A phenylalanine on a target loop stands out at this site, surrounded by several nonpolar side chains of a 71-residue minibinder. The target is a menaquinone-dependent protoporphyrinogen enzyme. All structures and binding effects here come from computation, not measurement.

Target sequence: MAKVLVAHASKYGSTGEVAEAIATRLRERGLDAVAQPVDSVTDLQGYSAVVLGVALYFFMWHGSAHTFLKRHRRALEQMPVAVYGMGPIEDAPEHYTGAREHLDKGLAKHEWLAPVSVAVFGGRLTPERLRFPDNNAAIRRMGQIDLRDWDAIARWTDDLAEKLGS

Starting binder: SEFTQDDLEEMAFVVSSYLNAGKFRDALRHVKTQAEKKTEEIDDAKLSELVDGDASDEEMERYLQYMMAPN

Structure prediction before any mutation:
């Protein structure tokens, strides 16, 4: 039975909200999918595919995503893996290009991994929910931002359902 | 050696202190110094241009926002 884990690594929750939406969309497409923080995953028994969601901070992956890949390497080598990054909070082409380059640099640390799909989605910033040090004056000046393109996420997920369901 | 999650949190505390004081170049310089100290994992030519060049406070703040915006 095909079961998909949508694992997410982030500080706040926007990456996890996208992970839950992906899991919901995969279930609508007939797959058995669940979303979990990477730190909640003890082993990959029973899963046939993984989608990994990664938040970027100072251009780097959240460290728990690297830990997850290292810990579960043997299982992950035996199944399809897809990766998405959460990054841009300004709708500027150079931020999307930069976020993809930084996501790719993190991927390159895991030479054994050949993802079946990689994407970058715009992020969400909710300054009033942040805690020090992230609620600094510069970040607060940005205000509430939500660049998540739910149609693009859904289209990417539909494409994944075909790749992971075969 | 790689940046650990603790290294990132420590860097964020220092950078945020600078940002609260409006010292954008000092914030960027700190990031650059930490990257060089920690095996250059943040190898970003744009960061060097901003630190060493004539970038405005607005340009520097925008780049810091881009780096630090948490998800």

That phenylalanine is target F58, in a hydrophobic stretch running from Y57 to M60. Every swap is made in the binder, on the best design so far, and is carried forward only where stated.

## Trial 1

Which way does binding move with E to T at position 2, L to H at 19 and Y to F at 66?

Prediction: It deteriorates sharply. Originally, these positions contact target K70, N136/A138 and F59/H95, respectively. The variant has no reliable placement, so contacts cannot explain the loss.

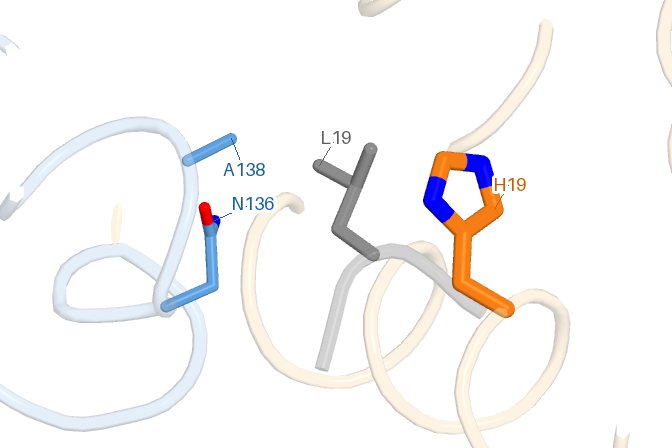
L to H at 19, overlaid on the earlier pose, with the old side chain gray, the new orange, and target N136 and A138 blue. Here and below, any dashes link polar atoms that lie close in one sampled model; the text goes by what most predictions agree on, which may be fewer bonds.

## Trial 2

What does F to R at position 24 do to binding?

Prediction: It impairs binding severely. Binder F24 only grazes target R141, and the variant cannot be placed confidently. Repulsion between the arginines is one possible cause.

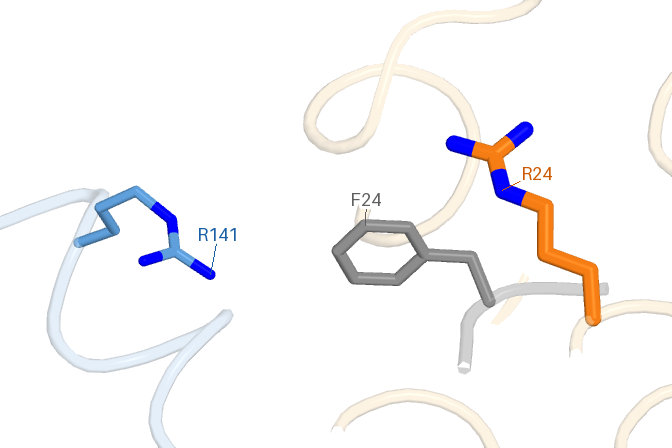
F to R at 24, overlaid on the earlier pose beside target R141.

## Trial 3

Does E to N at position 41 lose or gain affinity?

Prediction: It gains affinity and is carried forward. Binder E41 packs against target M60 and salt-bridges K109, whereas asparagine merely brushes target K105. Binder E40 inherits both contacts and D43 reaches target F59, so loop rearrangement may explain the gain.

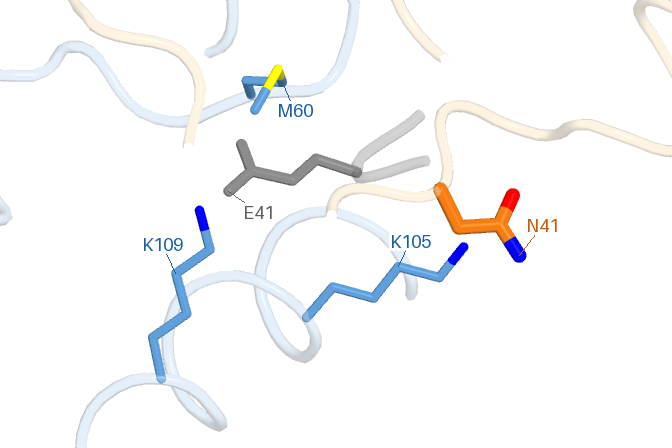
E to N at 41, with target M60, K105 and K109.

## Trial 4

Are F to Y at position 3, N to Q at 41 and D to T at 43 worth keeping?

Prediction: No, binding declines. Contacts at 3 and 41 persist. Threonine forfeits aspartate's hydrogen bond to target H102 and salt bridge to K105, a plausible but unisolated cause.

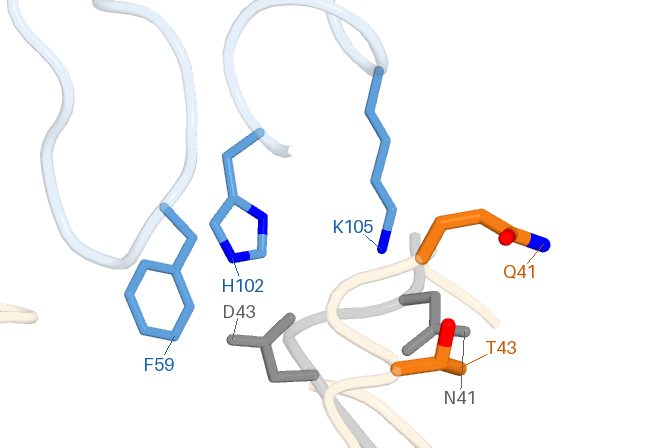
D to T at 43 and N to Q at 41, with target F59, H102 and K105.

## Trial 5

What, briefly, is the effect of F to A at position 13, S to E at 17 and E to S at 40?

Prediction: Strongly positive, and all three carry forward. The smaller residues at 13 and 40 still touch target F132 and M60, while binder E17 has no lasting partner. Binder N41 now hydrogen-bonds to target F59's backbone. No swap earns individual credit.

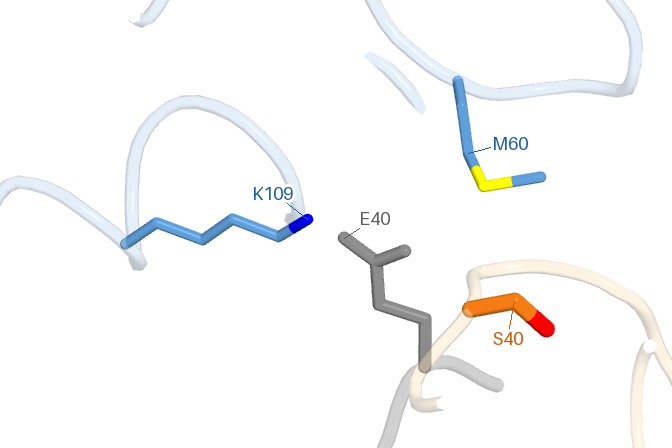
E to S at 40, with target M60 and K109.

## Trial 6

Do Q to E at position 5 and P to A at 70 weaken binding?

Prediction: Yes, greatly. Glutamate keeps the hydrogen bond to target G63 but leaves H62. Alanine, lacking proline's ring, loses target L125 and D134. Either packing loss could matter.

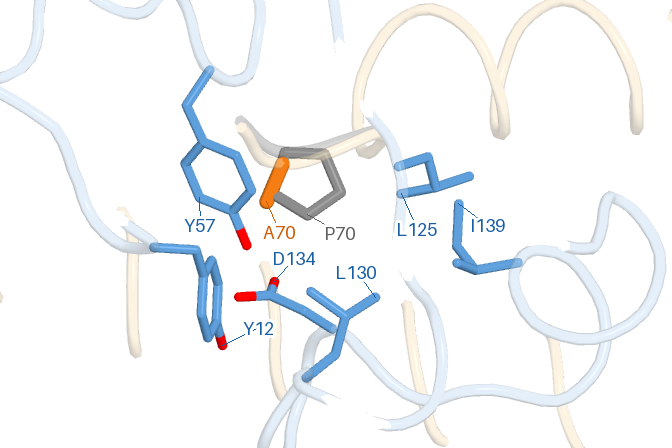
P to A at 70, with target Y12, Y57, L125 and D134.

## Trial 7

In which direction does L to Y at position 19 shift binding?

Prediction: Steeply downward. Leucine rests against target N136 and A138; tyrosine keeps only A138. Binder Q5 and S16 lose their hydrogen bonds to target backbone, suggesting that the bulky ring displaces the first helix.

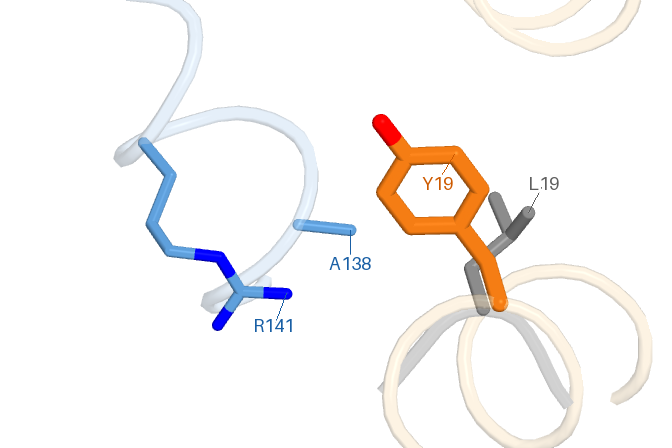
L to Y at 19, the old binder overlaid on the new pose, with target A138 and R141.

## Trial 8

How do A to F at position 12 and S to E at 40 affect binding?

Prediction: They impair it badly. Phenylalanine trades target P133 for K11 and D134, perhaps crowding a space that suits alanine. Position 40 also loses target M60, leaving the cause uncertain.

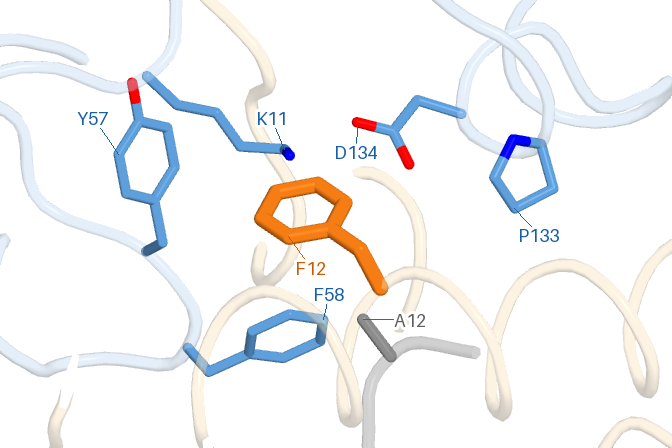
A to F at 12, with target K11, Y57, F58, P133 and D134.

## Trial 9

Is affinity gained or lost with E to Q at position 9, A to Y at 13 and S to L at 16?

Prediction: Much is lost. Neutral glutamine drops the salt bridge to target K11, and leucine cannot replace serine's hydrogen bond to target P133. Added packing around target F132 apparently cannot compensate.

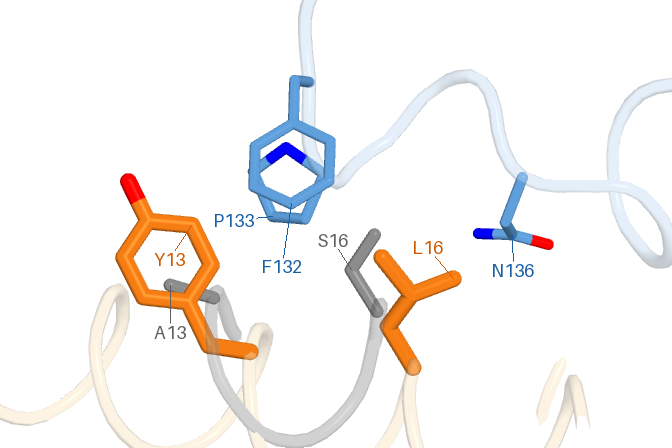
S to L at 16 and A to Y at 13, with target F132, P133 and N136.

## Trial 10

Would S to M at position 16 and N to F at 20 be worth adopting?

Prediction: No, binding declines steeply, with no dependable pose. The original side chains hydrogen-bond to the backbone of target P133 and A137, a role their nonpolar replacements presumably cannot fill.

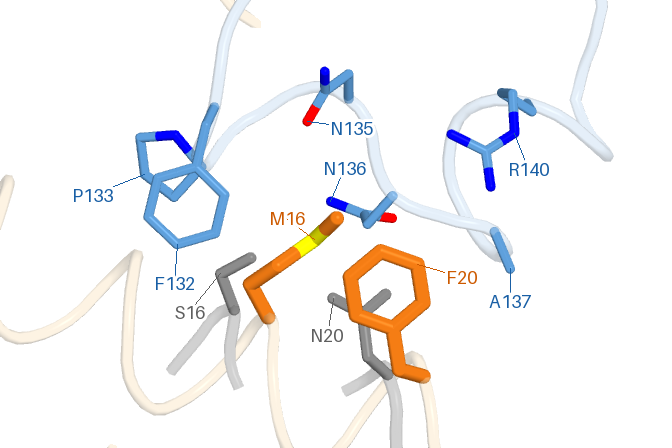
S to M at 16 and N to F at 20, with target P133, N136 and A137.

## Trial 11

What is the effect of F to H at position 3?

Prediction: Neutral. Histidine gives up phenylalanine's packing against target M60. That contact may be dispensable, or offset as binder P70 reaches target L130 and I139.

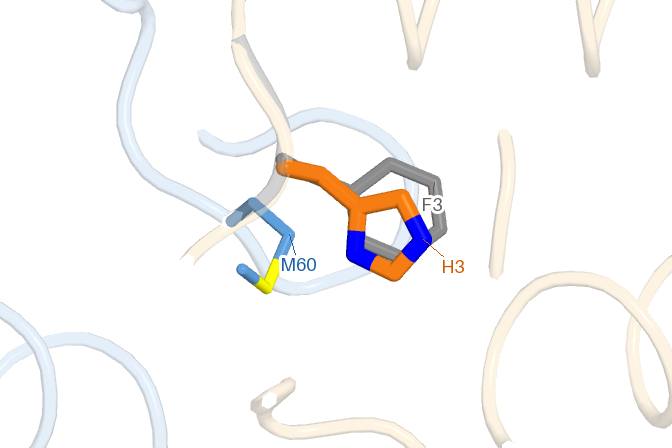
F to H at 3, with target M60.

## Trial 12

Does the design bind less well with L to A at position 19?

Prediction: Yes, less well. Alanine retains target N136 but loses A138. Taken with tyrosine's result, this suggests the position favors an intermediate size.

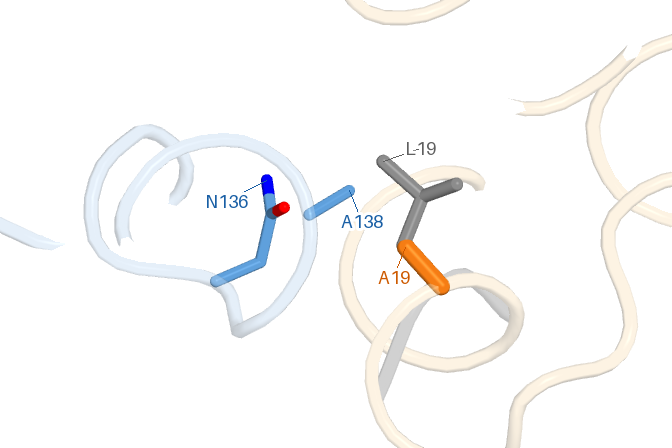
L to A at 19, with target N136 and A138.

## Trial 13

Which way does binding go with V to W at position 31 and Y to H at 66?

Prediction: It deteriorates greatly. Tryptophan meets target F58 more fully, and histidine adds a hydrogen bond to target H95. However, binder N41 loses its bonds to the backbone of target F59 and H102, possibly outweighing both additions.

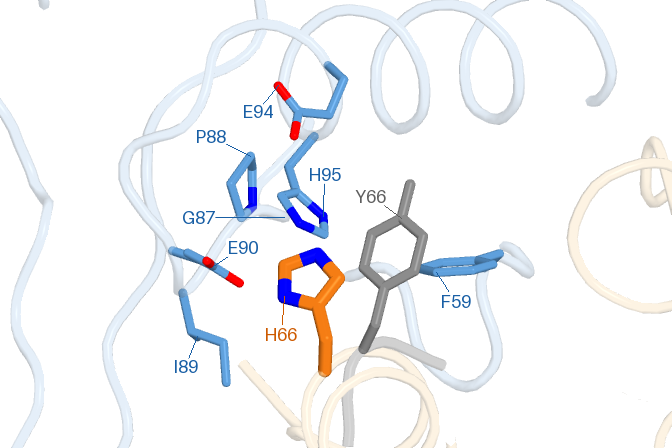
Y to H at 66, with target F59, I89 and H95.

## Trial 14

What do M to Y at position 11 and L to Q at 19 do to binding?

Prediction: They impair it heavily. Tyrosine keeps target F58 and adds M60. Glutamine replaces leucine's packing with a hydrogen bond to target N136, perhaps a poor exchange, though either swap could be responsible.

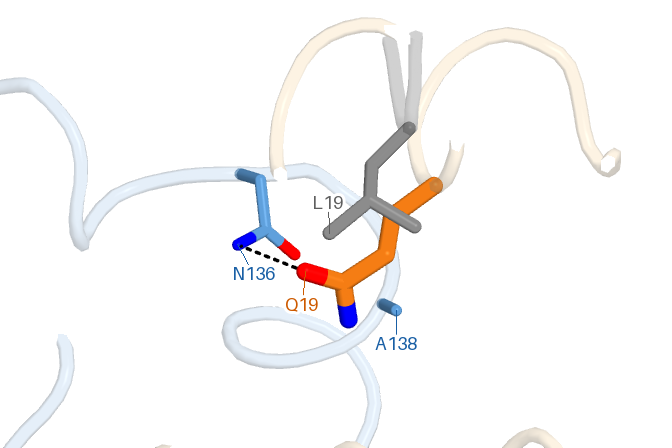
L to Q at 19, with target N136 and A138.

## Trial 15

Does affinity rise or fall with Q to Y at position 5, S to T at 16 and L to T at 19?

Prediction: It falls sharply. Both threonines retain their predecessors' partners, while tyrosine loses the hydrogen bond to target G63's backbone. That loss may contribute, as may the smaller nonpolar surface at 19.

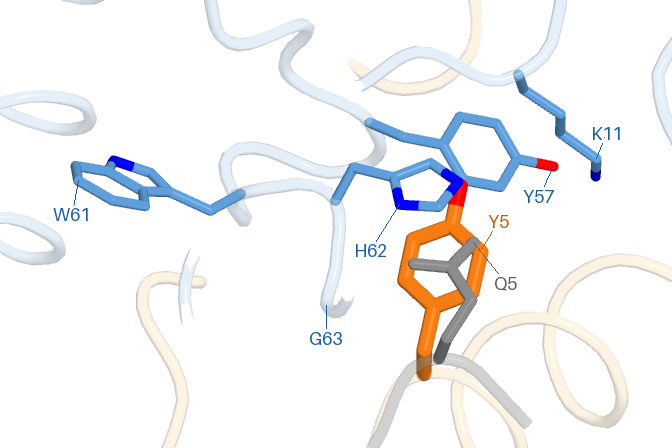
Q to Y at 5, with target Y57, H62 and G63.

## Trial 16

Are D to I at position 44 and Q to R at 65 worth keeping?

Prediction: Yes, binding improves, and both carry forward. Position 44 has no stable target contact either way. Arginine gives up glutamine's contacts with target A138 but lies against I139 and M142, which may suit its long aliphatic stem. Neither swap is tested alone.

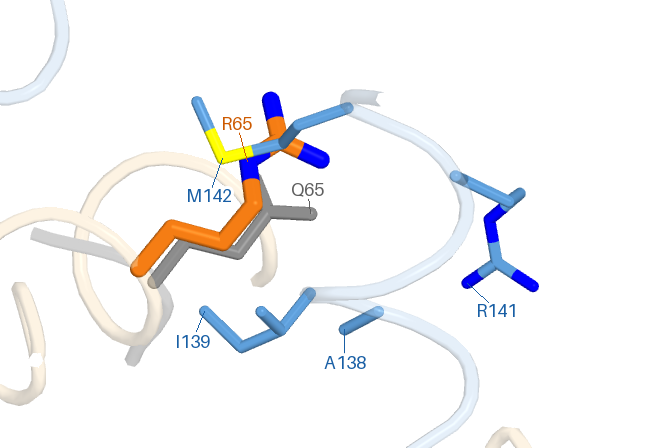
Q to R at 65, with target A138, I139, R141 and M142.

## Trial 17

What effect do N to D at position 20 and P to V at 70 have?

Prediction: Neutral. Aspartate preserves the hydrogen bond to target A137's backbone. Valine keeps target Y12 and D134 while trading L125 and L130 for Y57, apparently comparable packing.

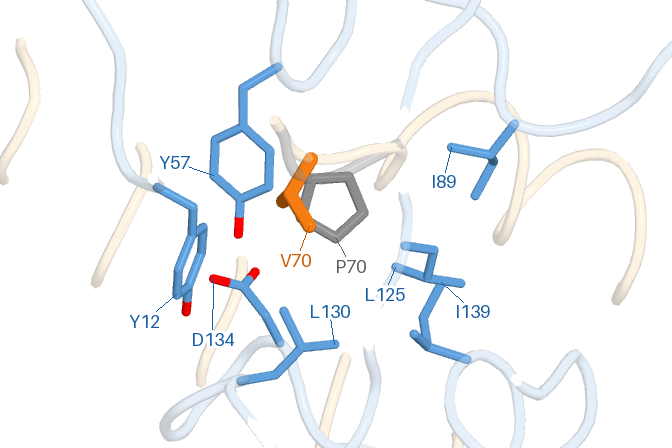
P to V at 70, with target Y12, Y57, L125, L130 and D134.

## Trial 18

Does Y to S at position 66 leave binding weaker than in the best design so far?

Prediction: Yes, weaker. Tyrosine packs against target F59 and H95, which serine scarcely reaches. The missing aromatic surface probably accounts for the decline.

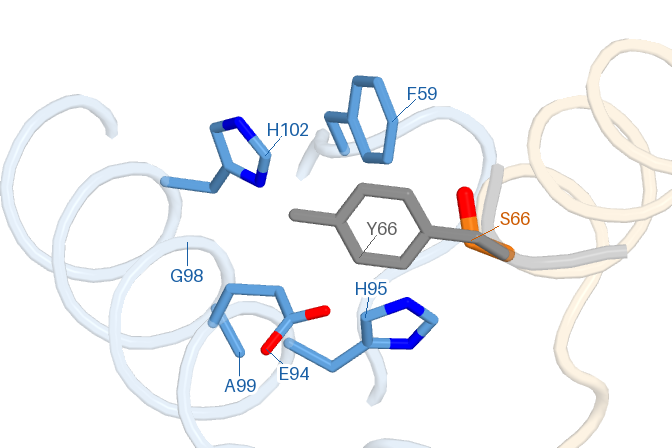
Y to S at 66, with target F59 and H95.

## What does this target want from a binder?

The overall best comes from trial 16 and is predicted to bind far better than the start. It carries A13, E17, S40, N41, I44 and R65.

Final binder: SEFTQDDLEEMAAVVSEYLNAGKFRDALRHVKTQAEKKTSNIDIAKLSELVDGDASDEEMERYLRYMMAPN

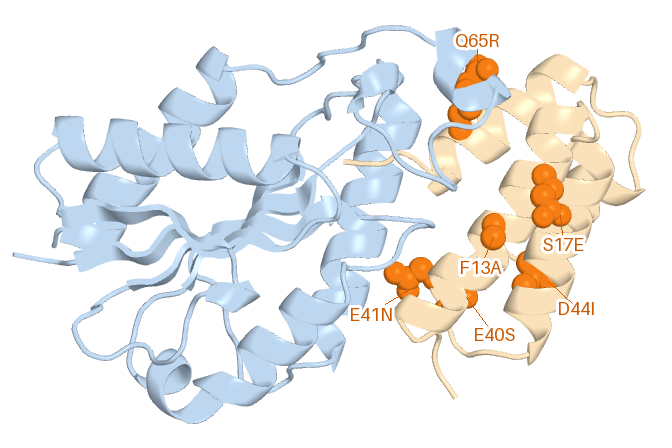
The final complex, with the target pale blue, the binder pale orange and side chains differing from the start as orange spheres.

The predictions favor nonpolar cover for target Y57, F58 and F59, supplied by binder L8, M11, A12, Y63, Y66, M67 and M68. Single swaps support leucine at 19, tyrosine over serine at 66, asparagine over glutamate at 41 and phenylalanine over arginine at 24.

Combined swaps point more tentatively to small residues at 12, 13 and 40, arginine at 65, and proline or valine at 70. They also favor polar side chains at 5, 16 and 20 that bond to target backbone, and acids at 9 and 43.

The predictions argue against crowding the first helix, shrinking L19 or Y66, and trading hydrogen bonds to target backbone for hydrophobic bulk.